Client: The target is ribonuclease VapC from Actinomycetes, possibly just one domain of it: MIVVDTGPLVAAALSGDTNHNRCVELFTSLHLNAEQLIVPAFVVTEVCFLLEREGGPKLEAGFVRSLAVGDFVVAQADAAALDRIAELISKYADLPLGLVDASVVALAEQLGVQEIATLDRRHFSVVRPHHVNAFTLLP

The starting nanobody, numbered sequentially along the chain: QVQLQESGGGLVQPGGSLRLSCAASGDISKIKVMGWYRQSPGKQRELVATILNFGMTNHVYSVKGRFTISRENAKNAWYLQMNSLKPEDTGVYYCHAKYGRRGESWGQGTQVTVSS

Computed backbone of the complex, before any changes:
Amino acid sequence: MIVVDTGPLVAAALSGDTNHNRCVELFTSLHLNAEQLIVPAFVVTEVCFLLEREGGPKLEAGFVRSLAVGDFVVAQADAAALDRIAELISKYADLPLGLVDASVVALAEQLGVQEIATLDRRHFSVVRPHHVNAFTLLP
Amino acid sequence: QVQLQESGGGLVQPGGSLRLSCAASGDISKIKVMGWYRQSPGKQRELVATILNFGMTNHVYSVKGRFTISRENAKNAWYLQMNSLKPEDTGVYYCHAKYGRRGESWGQGTQVTVSS
């Protein structure tokens, strides 16, 4: 089980992205190994915004269809996760962590997930989750 | 269930080209990864090329830089273009689809023979 951040999803969807090949290879390997890929609902919104802006509505719709067919599992934040998200935003205000990154951390804690798919190594190396000493970052 | 049908194999001279085709039917909406594997005589089946369903973009695992995978969404098909063929490329080529946690489908295989 792996929690997926915005960066790898956008990179895999945009053929001109510097990290395109790395992230396509990552998702290919994860799918071939039958890994469960969890995407926070706030990440979905951010990916859709960036794909619409950078690649247009057809690309955005393609990403949404991939969620519908189960390529990724969308996770909603319950009340406990939202409370933790607010705590993380306040704790890391100087970074800043922000809503979307905080939701990745909070849901990884709630699900007991150590592995994060992200291109933002600086933010996720600084954040101290409750359940493990450090996240394992992919790719 | 997903059913896969290969075509395009055959006998070719060294340096020649072949294009393998894989047509998918059945419950194809759940396919996550499409690919080609090959099995040479006396060897294990090996991955040749994959294409990721997400993003609808082409992704090529090129074996020695000579093979290209592509997809045609309108026909629910993917292709392996094999160029500069060598005798060591001889084998049975299988198309493959991965879907779900334990779901996968294989074609029956198509023989590719590269000989002078």
């Amino acid at each position: 089980m792996i929690v997926v951040d915005t960066g790898p999803l956008v990179a895999a969807a945009l053929s001109g992205d510097t990290n395109h090949n790395r992230c396509v290879e990552l998702f290919t390997s994860l799918h071939l190994n039958a890994e469960q890929l969890i995407v926070p609902a706030f990440v979905v919104t951010e990916v859709c915004f960036l794909l619409e802006r950078e690649g247009g509505p057809k690309l955005e719709a393609g990403f949404v269809r991939s969620l519908a067919v189960g390529d990724f599992v969308v996770a909603q934040a319950d009340a406990a996760a939202l409370d933790r998200i607010a705590e993380l935003i306040s704790k890391y205000a100087d970074l800043p962590l922000g809503l979307v990154d905080a939701s990745v951390v909070a849901l990884a804690e709630q699900l007991g997930v150590q592995e994060i798919a992200t291109l933002d190594r600086r933010h996720f190396s600084v954040v101290r989750p409750h359940h493990v000493n450090a996240f394992t970052l992919l790719p | 269930q997903v059913q896969l049908q290969e075509s395009g194999g055959g006998l070719v001279q060294p340096g020649g080209s072949l294009r393998l085709s894989c047509a998918a039917s059945g419950d194809i909406s759940k396919i996550k990864v499409m690919g080609w594997y090959r099995q040479s005589p006396g060897k294990q089946r090996e991955l040749v090329a994959t294409i990721l369903n997400f993003g609808m973009t082409n992704h090529v695992y090129s074996v020695k830089g000579r093979f290209t995978i592509s997809r045609e969404n309108a026909k629910n098909a993917w292709y392996l273009q094999m160029n500069s063929l060598k005798p060591e490329d001889t084998g049975v080529y299988y198309c493959h689809a991965k879907y779900g946690r334990r779901g996968e489908s294989w074609g029956q295989g198509t023989q590719v023979t590269v000989s002078s």

Consultant: Every structure and binding effect discussed here is computed, and none is measured.

Client: What does the first round, Arg101Lys, do?

Consultant: Predicted binding is essentially unchanged. In the binder's CDR3, Arg101 hydrogen-bonds to the target's Gln36, while lysine rests against Ala34 instead. That hydrogen bond seems dispensable. The starting design remains the incumbent.

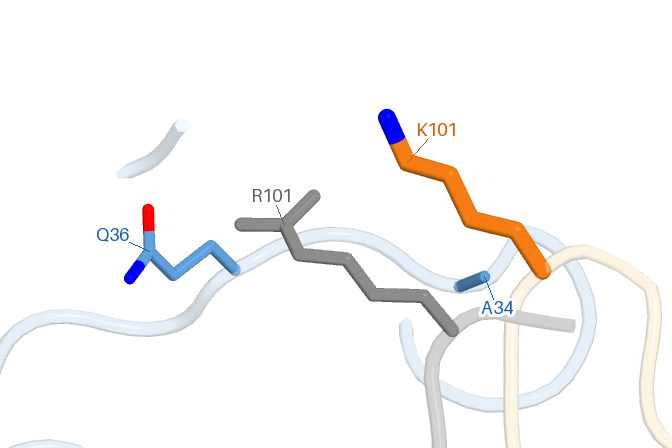
Arg101Lys near the target's Ala34 and Gln36, with the old side chain gray, the new one orange and target residues blue. Throughout, dashed lines are the polar contacts of just the one model drawn; the text goes by what most predictions agree on, which may be fewer bonds.

Client: And Lys98Ile, also in CDR3?

Consultant: It underperforms in silico and is dropped. Lys98 lies against the target's Leu32, and with isoleucine the complex has no reliable placement. Lysine's long, flexible carbon chain may reach that leucine in a way a short, branched one cannot.

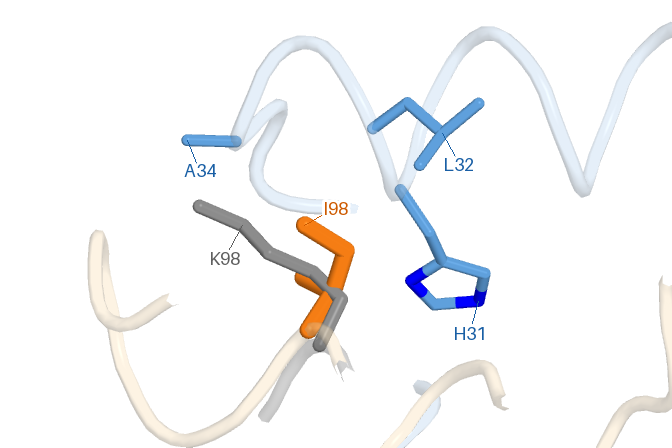
Lys98Ile beside the target's His31, Leu32 and Ala34.

Client: What about Thr57Tyr+His59Met in CDR2?

Consultant: Predicted binding is sharply reduced, so neither is kept. The binder's Thr57 touches the target's His20, while His59 has no consistent partner. The variant's position is uncertain. A bulky tyrosine might crowd the interface, but the two mutations' effects cannot be separated.

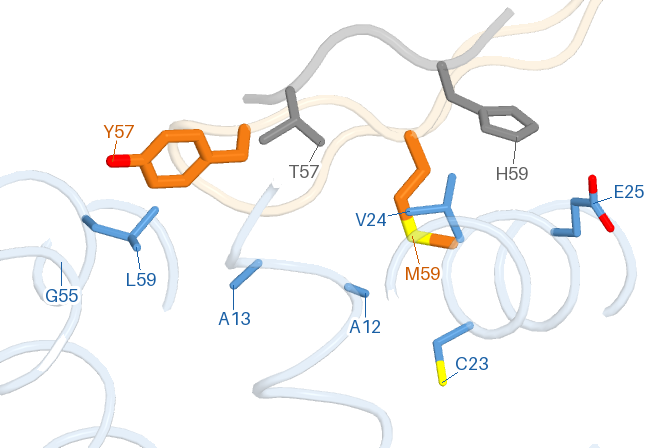
Thr57Tyr+His59Met overlaid on the earlier pose, with target residues including Ala12, Ala13, Val24 and Glu25.

Client: How does Lys32Leu in CDR1 fare?

Consultant: It is inferior by the score, and lysine stays. The binder's Lys32 meets the target's His31 and Asp71 and hydrogen-bonds to the backbone of Gly70. Leucine yields no dependable arrangement. Its branched, oily side chain may be a poor match for these polar surroundings.

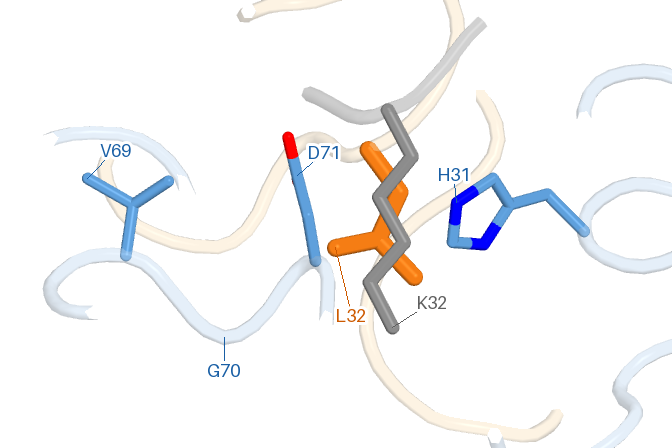
Lys32Leu near the target's His31, Gly70 and Asp71.

Client: Next is Leu52Arg, in CDR2.

Consultant: That underperforms badly in silico and is set aside. Leu52 sits against Val24 and Phe27, a hydrophobic patch on a target helix. With arginine, the binder cannot be placed with confidence, plausibly because a long, charged side chain is costly to bury there.

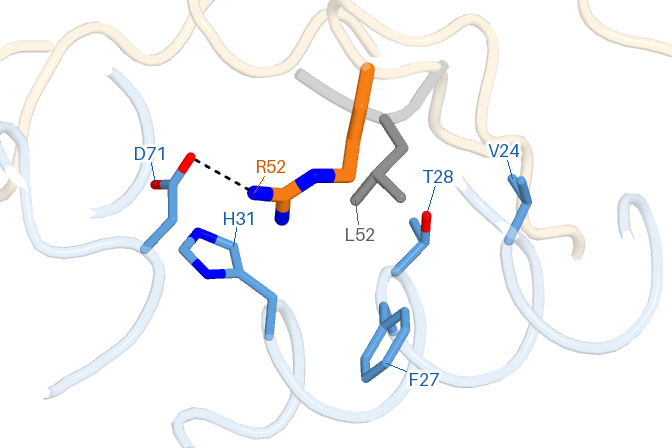
Leu52Arg with the target's Val24, Phe27 and Thr28.

Client: What happens with Val33Lys?

Consultant: Predicted binding is greatly reduced, and the incumbent stands. Val33 in CDR1 nestles against the target's His31 and Leu32, whereas the lysine variant finds no convincing fit. The spot probably suits a compact nonpolar group better than one with extra length and charge.

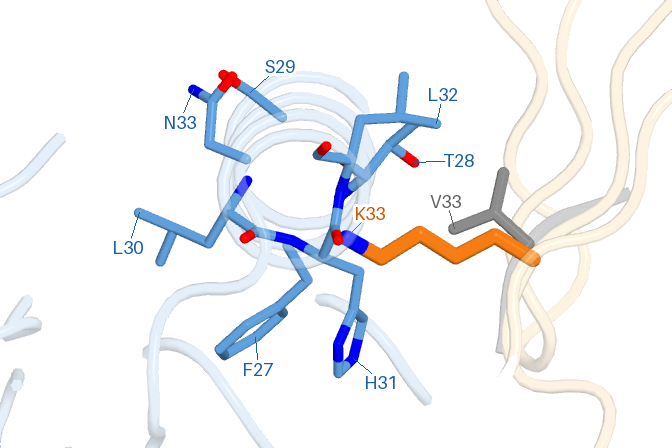
Val33Lys overlaid on the earlier pose, near the target's Thr28, His31 and Leu32.

Client: And Thr50Leu, in CDR2?

Consultant: By the score it is far inferior, so threonine stays. The binder's Thr50 contacts Thr28 on the target's helix, and leucine leaves the docking uncertain. Space may be tight, or threonine's hydroxyl may matter, although no hydrogen bond to the target shows up there.

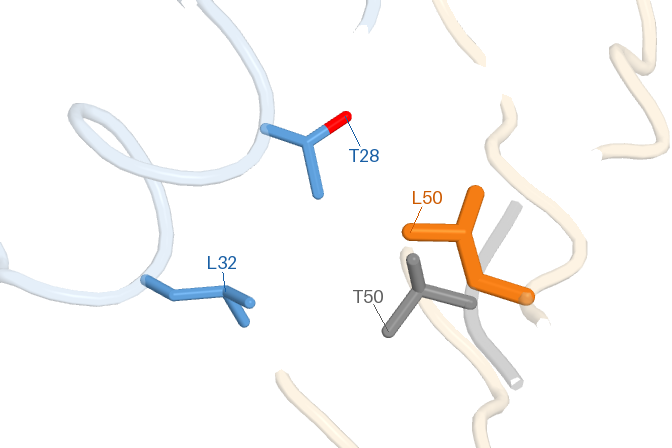
Thr50Leu beside the target's Thr28 and Leu32.

Client: What does Met56Gln do?

Consultant: Predicted binding is improved, and this becomes the incumbent. Met56 in CDR2 has no steady hold on the target. Glutamine hydrogen-bonds to the backbone of the target's Ala12 and leans on Val24, so its amide probably supplies an anchor that methionine, though similar in length, cannot.

Other contacts shift too. The binder's Leu52 trades Phe27 for Thr28, its Phe54 gains Ala13 and Leu59 while losing Phe72, and its Lys32 leaves Asp71. The gain may partly reflect this resettling.

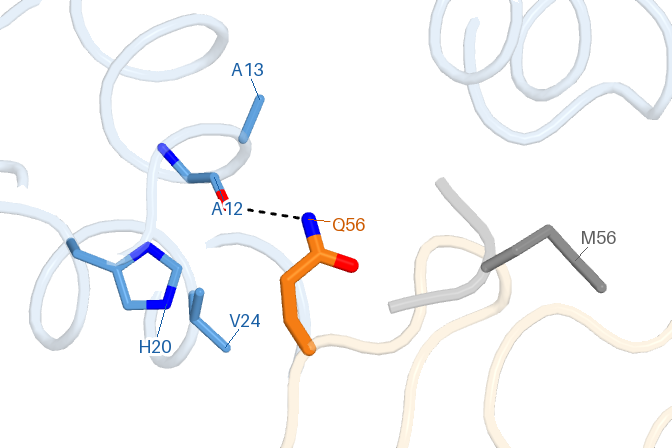
Met56Gln with the old binder overlaid on the new pose, near the target's Ala12, Ala13, His20 and Val24.

Client: From there, how about Thr50Ile+Gln56Trp?

Consultant: The pair heavily underperforms the incumbent in silico and is discarded. No trustworthy complex emerges to replace Thr50's contact with the target's Thr28 or Gln56's with Ala12 and Val24. Tryptophan exchanges the anchoring amide for a bulky ring, and isoleucine removes a hydroxyl while adding size. Either could be responsible.

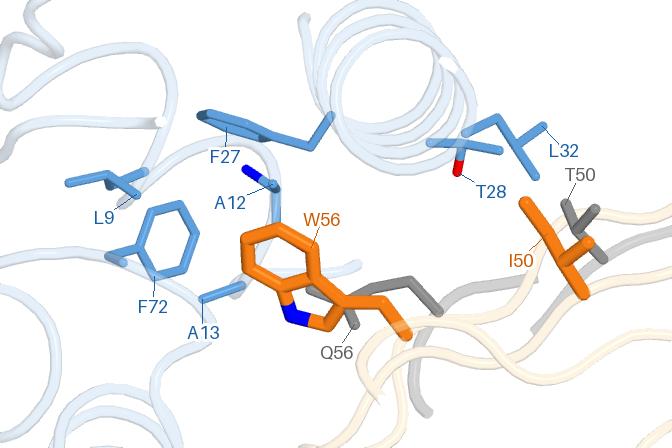
Thr50Ile+Gln56Trp with target residues including Ala12, Ala13, Phe27 and Thr28.

Client: What about Lys30Arg in CDR1?

Consultant: Predicted binding stays about level. Neither lysine nor arginine engages the target consistently in this design, and the swap preserves the positive charge. The incumbent keeps Lys30.

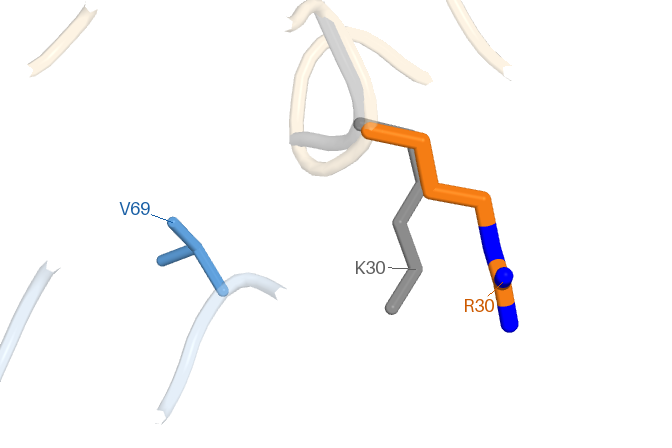
Lys30Arg near the target's Val69.

Client: And Thr50Glu?

Consultant: Predicted binding is steeply reduced, so it is not carried forward. Threonine's contact with the target's Thr28 gives way to an unresolved binding arrangement. Since both oily leucine and charged glutamate fare poorly, the likeliest reading is that this position needs threonine's small size or particular shape.

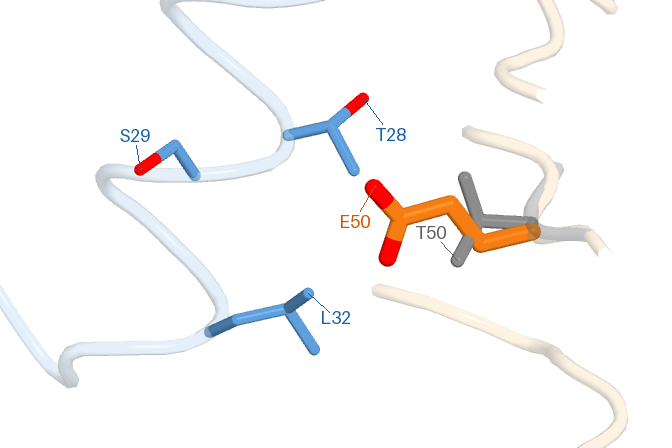
Thr50Glu overlaid on the earlier pose, beside the target's Thr28, Ser29 and Leu32.

Client: How does Phe54His in CDR2 compare?

Consultant: It is much inferior by the score and is left behind. The binder's Phe54 fits among the target's Ala13, Leu59, Gly62 and Phe63, a largely nonpolar site formed by helices. Histidine gives no credible placement. It keeps an aromatic ring, but its polar nitrogens probably lack partners there.

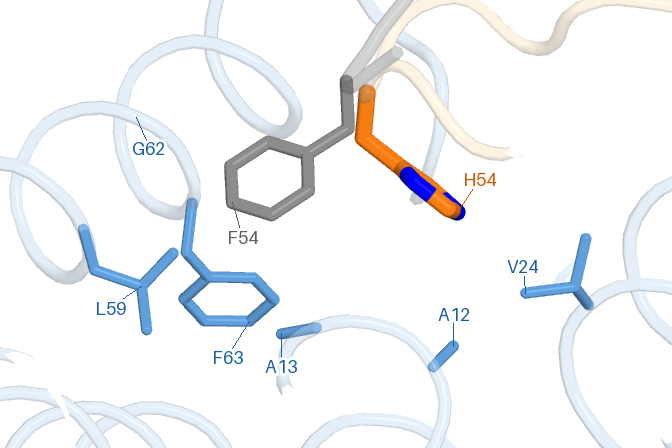
Phe54His overlaid on the earlier pose, among the target's Ala13, Leu59, Gly62 and Phe63.

Client: And Phe54Met?

Consultant: This outperforms the incumbent in silico and replaces it. Methionine retains the target's Gly62 and Phe63, gives up Ala13 and Leu59, and reaches Ser66. Elsewhere, the binder's Lys32 loses its hydrogen bond to the Gly70 backbone.

The contacts alone do not explain the gain, though a flexible chain may follow the helix surface better than a rigid ring. Taken with histidine, the result suggests that nonpolar character matters more here than aromaticity.

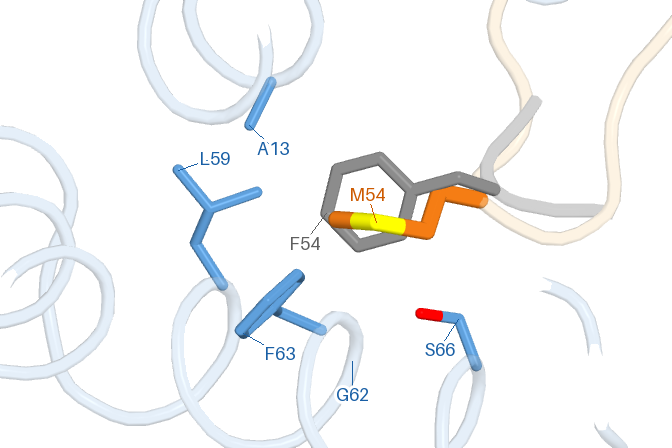
Phe54Met with the target's Ala13, Leu59, Gly62, Phe63 and Ser66.

Client: What comes of Lys30Arg+Lys32Pro?

Consultant: The combination is superior by the score, and both mutations enter the incumbent. Unlike the unengaged Lys30, Arg30 lies against the target's Val69 and hydrogen-bonds to its backbone. Pro32 keeps the contact with the target's His31, which is all Lys32 has left by now.

Proline might stiffen CDR1 and position the arginine, something leucine would not offer. But Lys30Arg alone is neutral on an earlier incumbent, and proline is never tried alone, so the credit belongs to the pair.

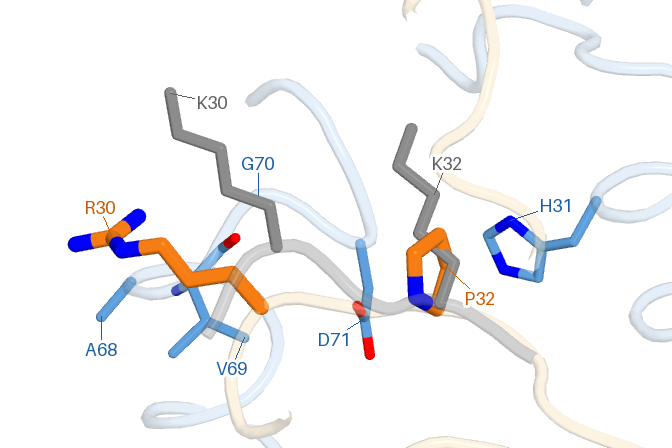
Lys30Arg+Lys32Pro near the target's His31, Val69, Gly70 and Asp71.

Client: What about Leu52Val?

Consultant: Predicted binding is severely reduced, and leucine is retained. The binder's Leu52 now rests on the target's Thr28, while valine leaves the complex poorly defined. Valine is also hydrophobic but may be too short. Alongside arginine's result, this suggests that both reach and nonpolar character count.

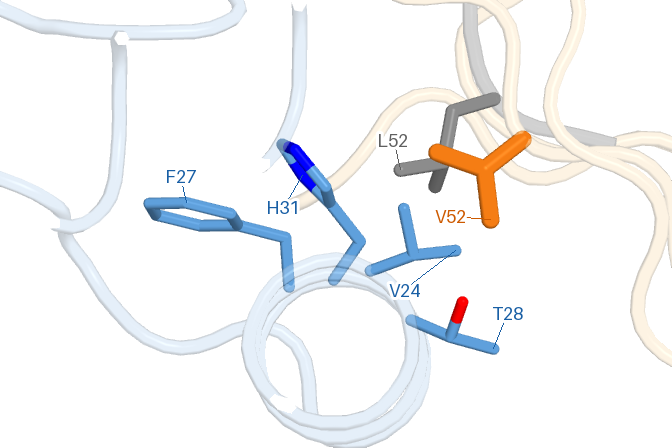
Leu52Val beside the target's Val24, Phe27, Thr28 and His31.

Client: How does Arg30Trp do?

Consultant: The two are roughly tied in silico, so Arg30 stays. Tryptophan gives up the hydrogen bond to the target's Val69 backbone and only grazes Val69 and Asp71. That bond therefore seems inessential, which cautions against crediting it for the paired mutations' gain.

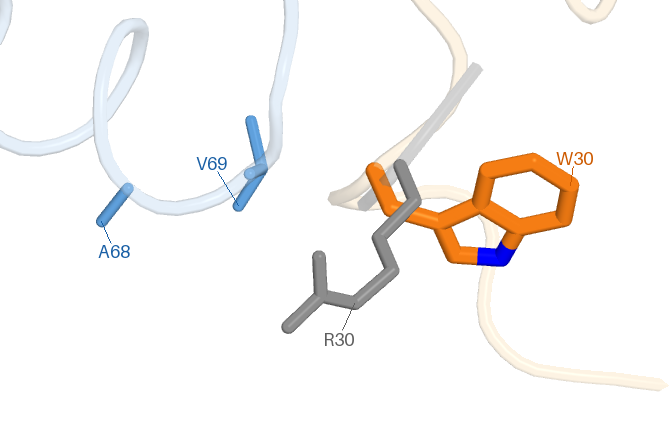
Arg30Trp near the target's Ala68 and Val69.

Client: And His96Tyr in CDR3?

Consultant: Predicted binding is practically unchanged, and the incumbent holds. His96 just brushes the target's Leu32, while the larger tyrosine settles against it. Fuller contact there brings no evident benefit.

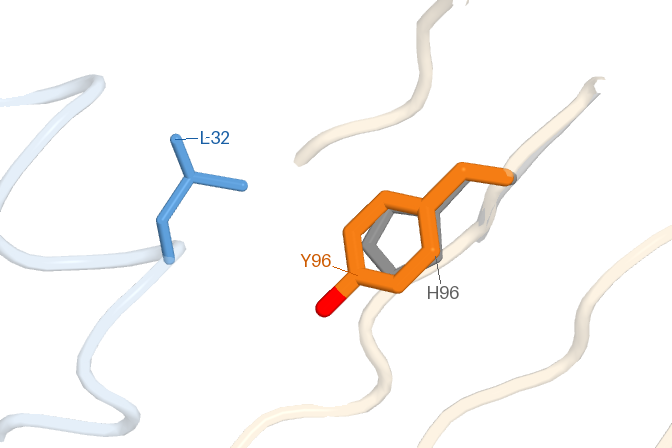
His96Tyr beside the target's Leu32.

Client: Which design is best overall?

Consultant: The one carrying Lys30Arg+Lys32Pro+Phe54Met+Met56Gln. It far outperforms the start in silico, and its interface is predicted with confidence. Its sequence is: QVQLQESGGGLVQPGGSLRLSCAASGDISRIPVMGWYRQSPGKQRELVATILNMGQTNHVYSVKGRFTISRENAKNAWYLQMNSLKPEDTGVYYCHAKYGRRGESWGQGTQVTVSS

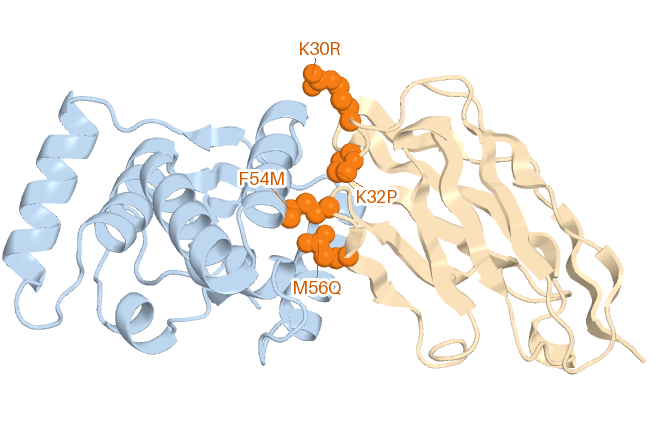
The whole final complex, with the target pale blue, the binder pale orange and the side chains that differ from the start as orange spheres.

Client: So what does this target want from a binder?

Consultant: The predictions favor a close fit to its helices, led by CDR2. On the binder, that means small Thr50 and longer, nonpolar Leu52 against the target's Thr28. Position 54 wants a hydrophobic side chain, with methionine the best tried, against Gly62, Phe63 and Ser66. Position 56 favors glutamine, whose amide reaches the Ala12 backbone. The binder's Asn53 also hydrogen-bonds to Asp71, though its importance is untested.

Around the target's His31 and Leu32, the predictions favor compact Val33, long-chained Lys98, and Pro32 introduced together with Arg30. Binder positions 30, 96 and 101 tolerate the substitutions tried.

They disfavor charge at binder positions 33 and 52, larger side chains at 50, a shorter one at 52 and a polar ring at 54. Leucine at 32 and isoleucine at 98 are also best avoided, as are the pairs Thr57Tyr+His59Met and Thr50Ile+Gln56Trp.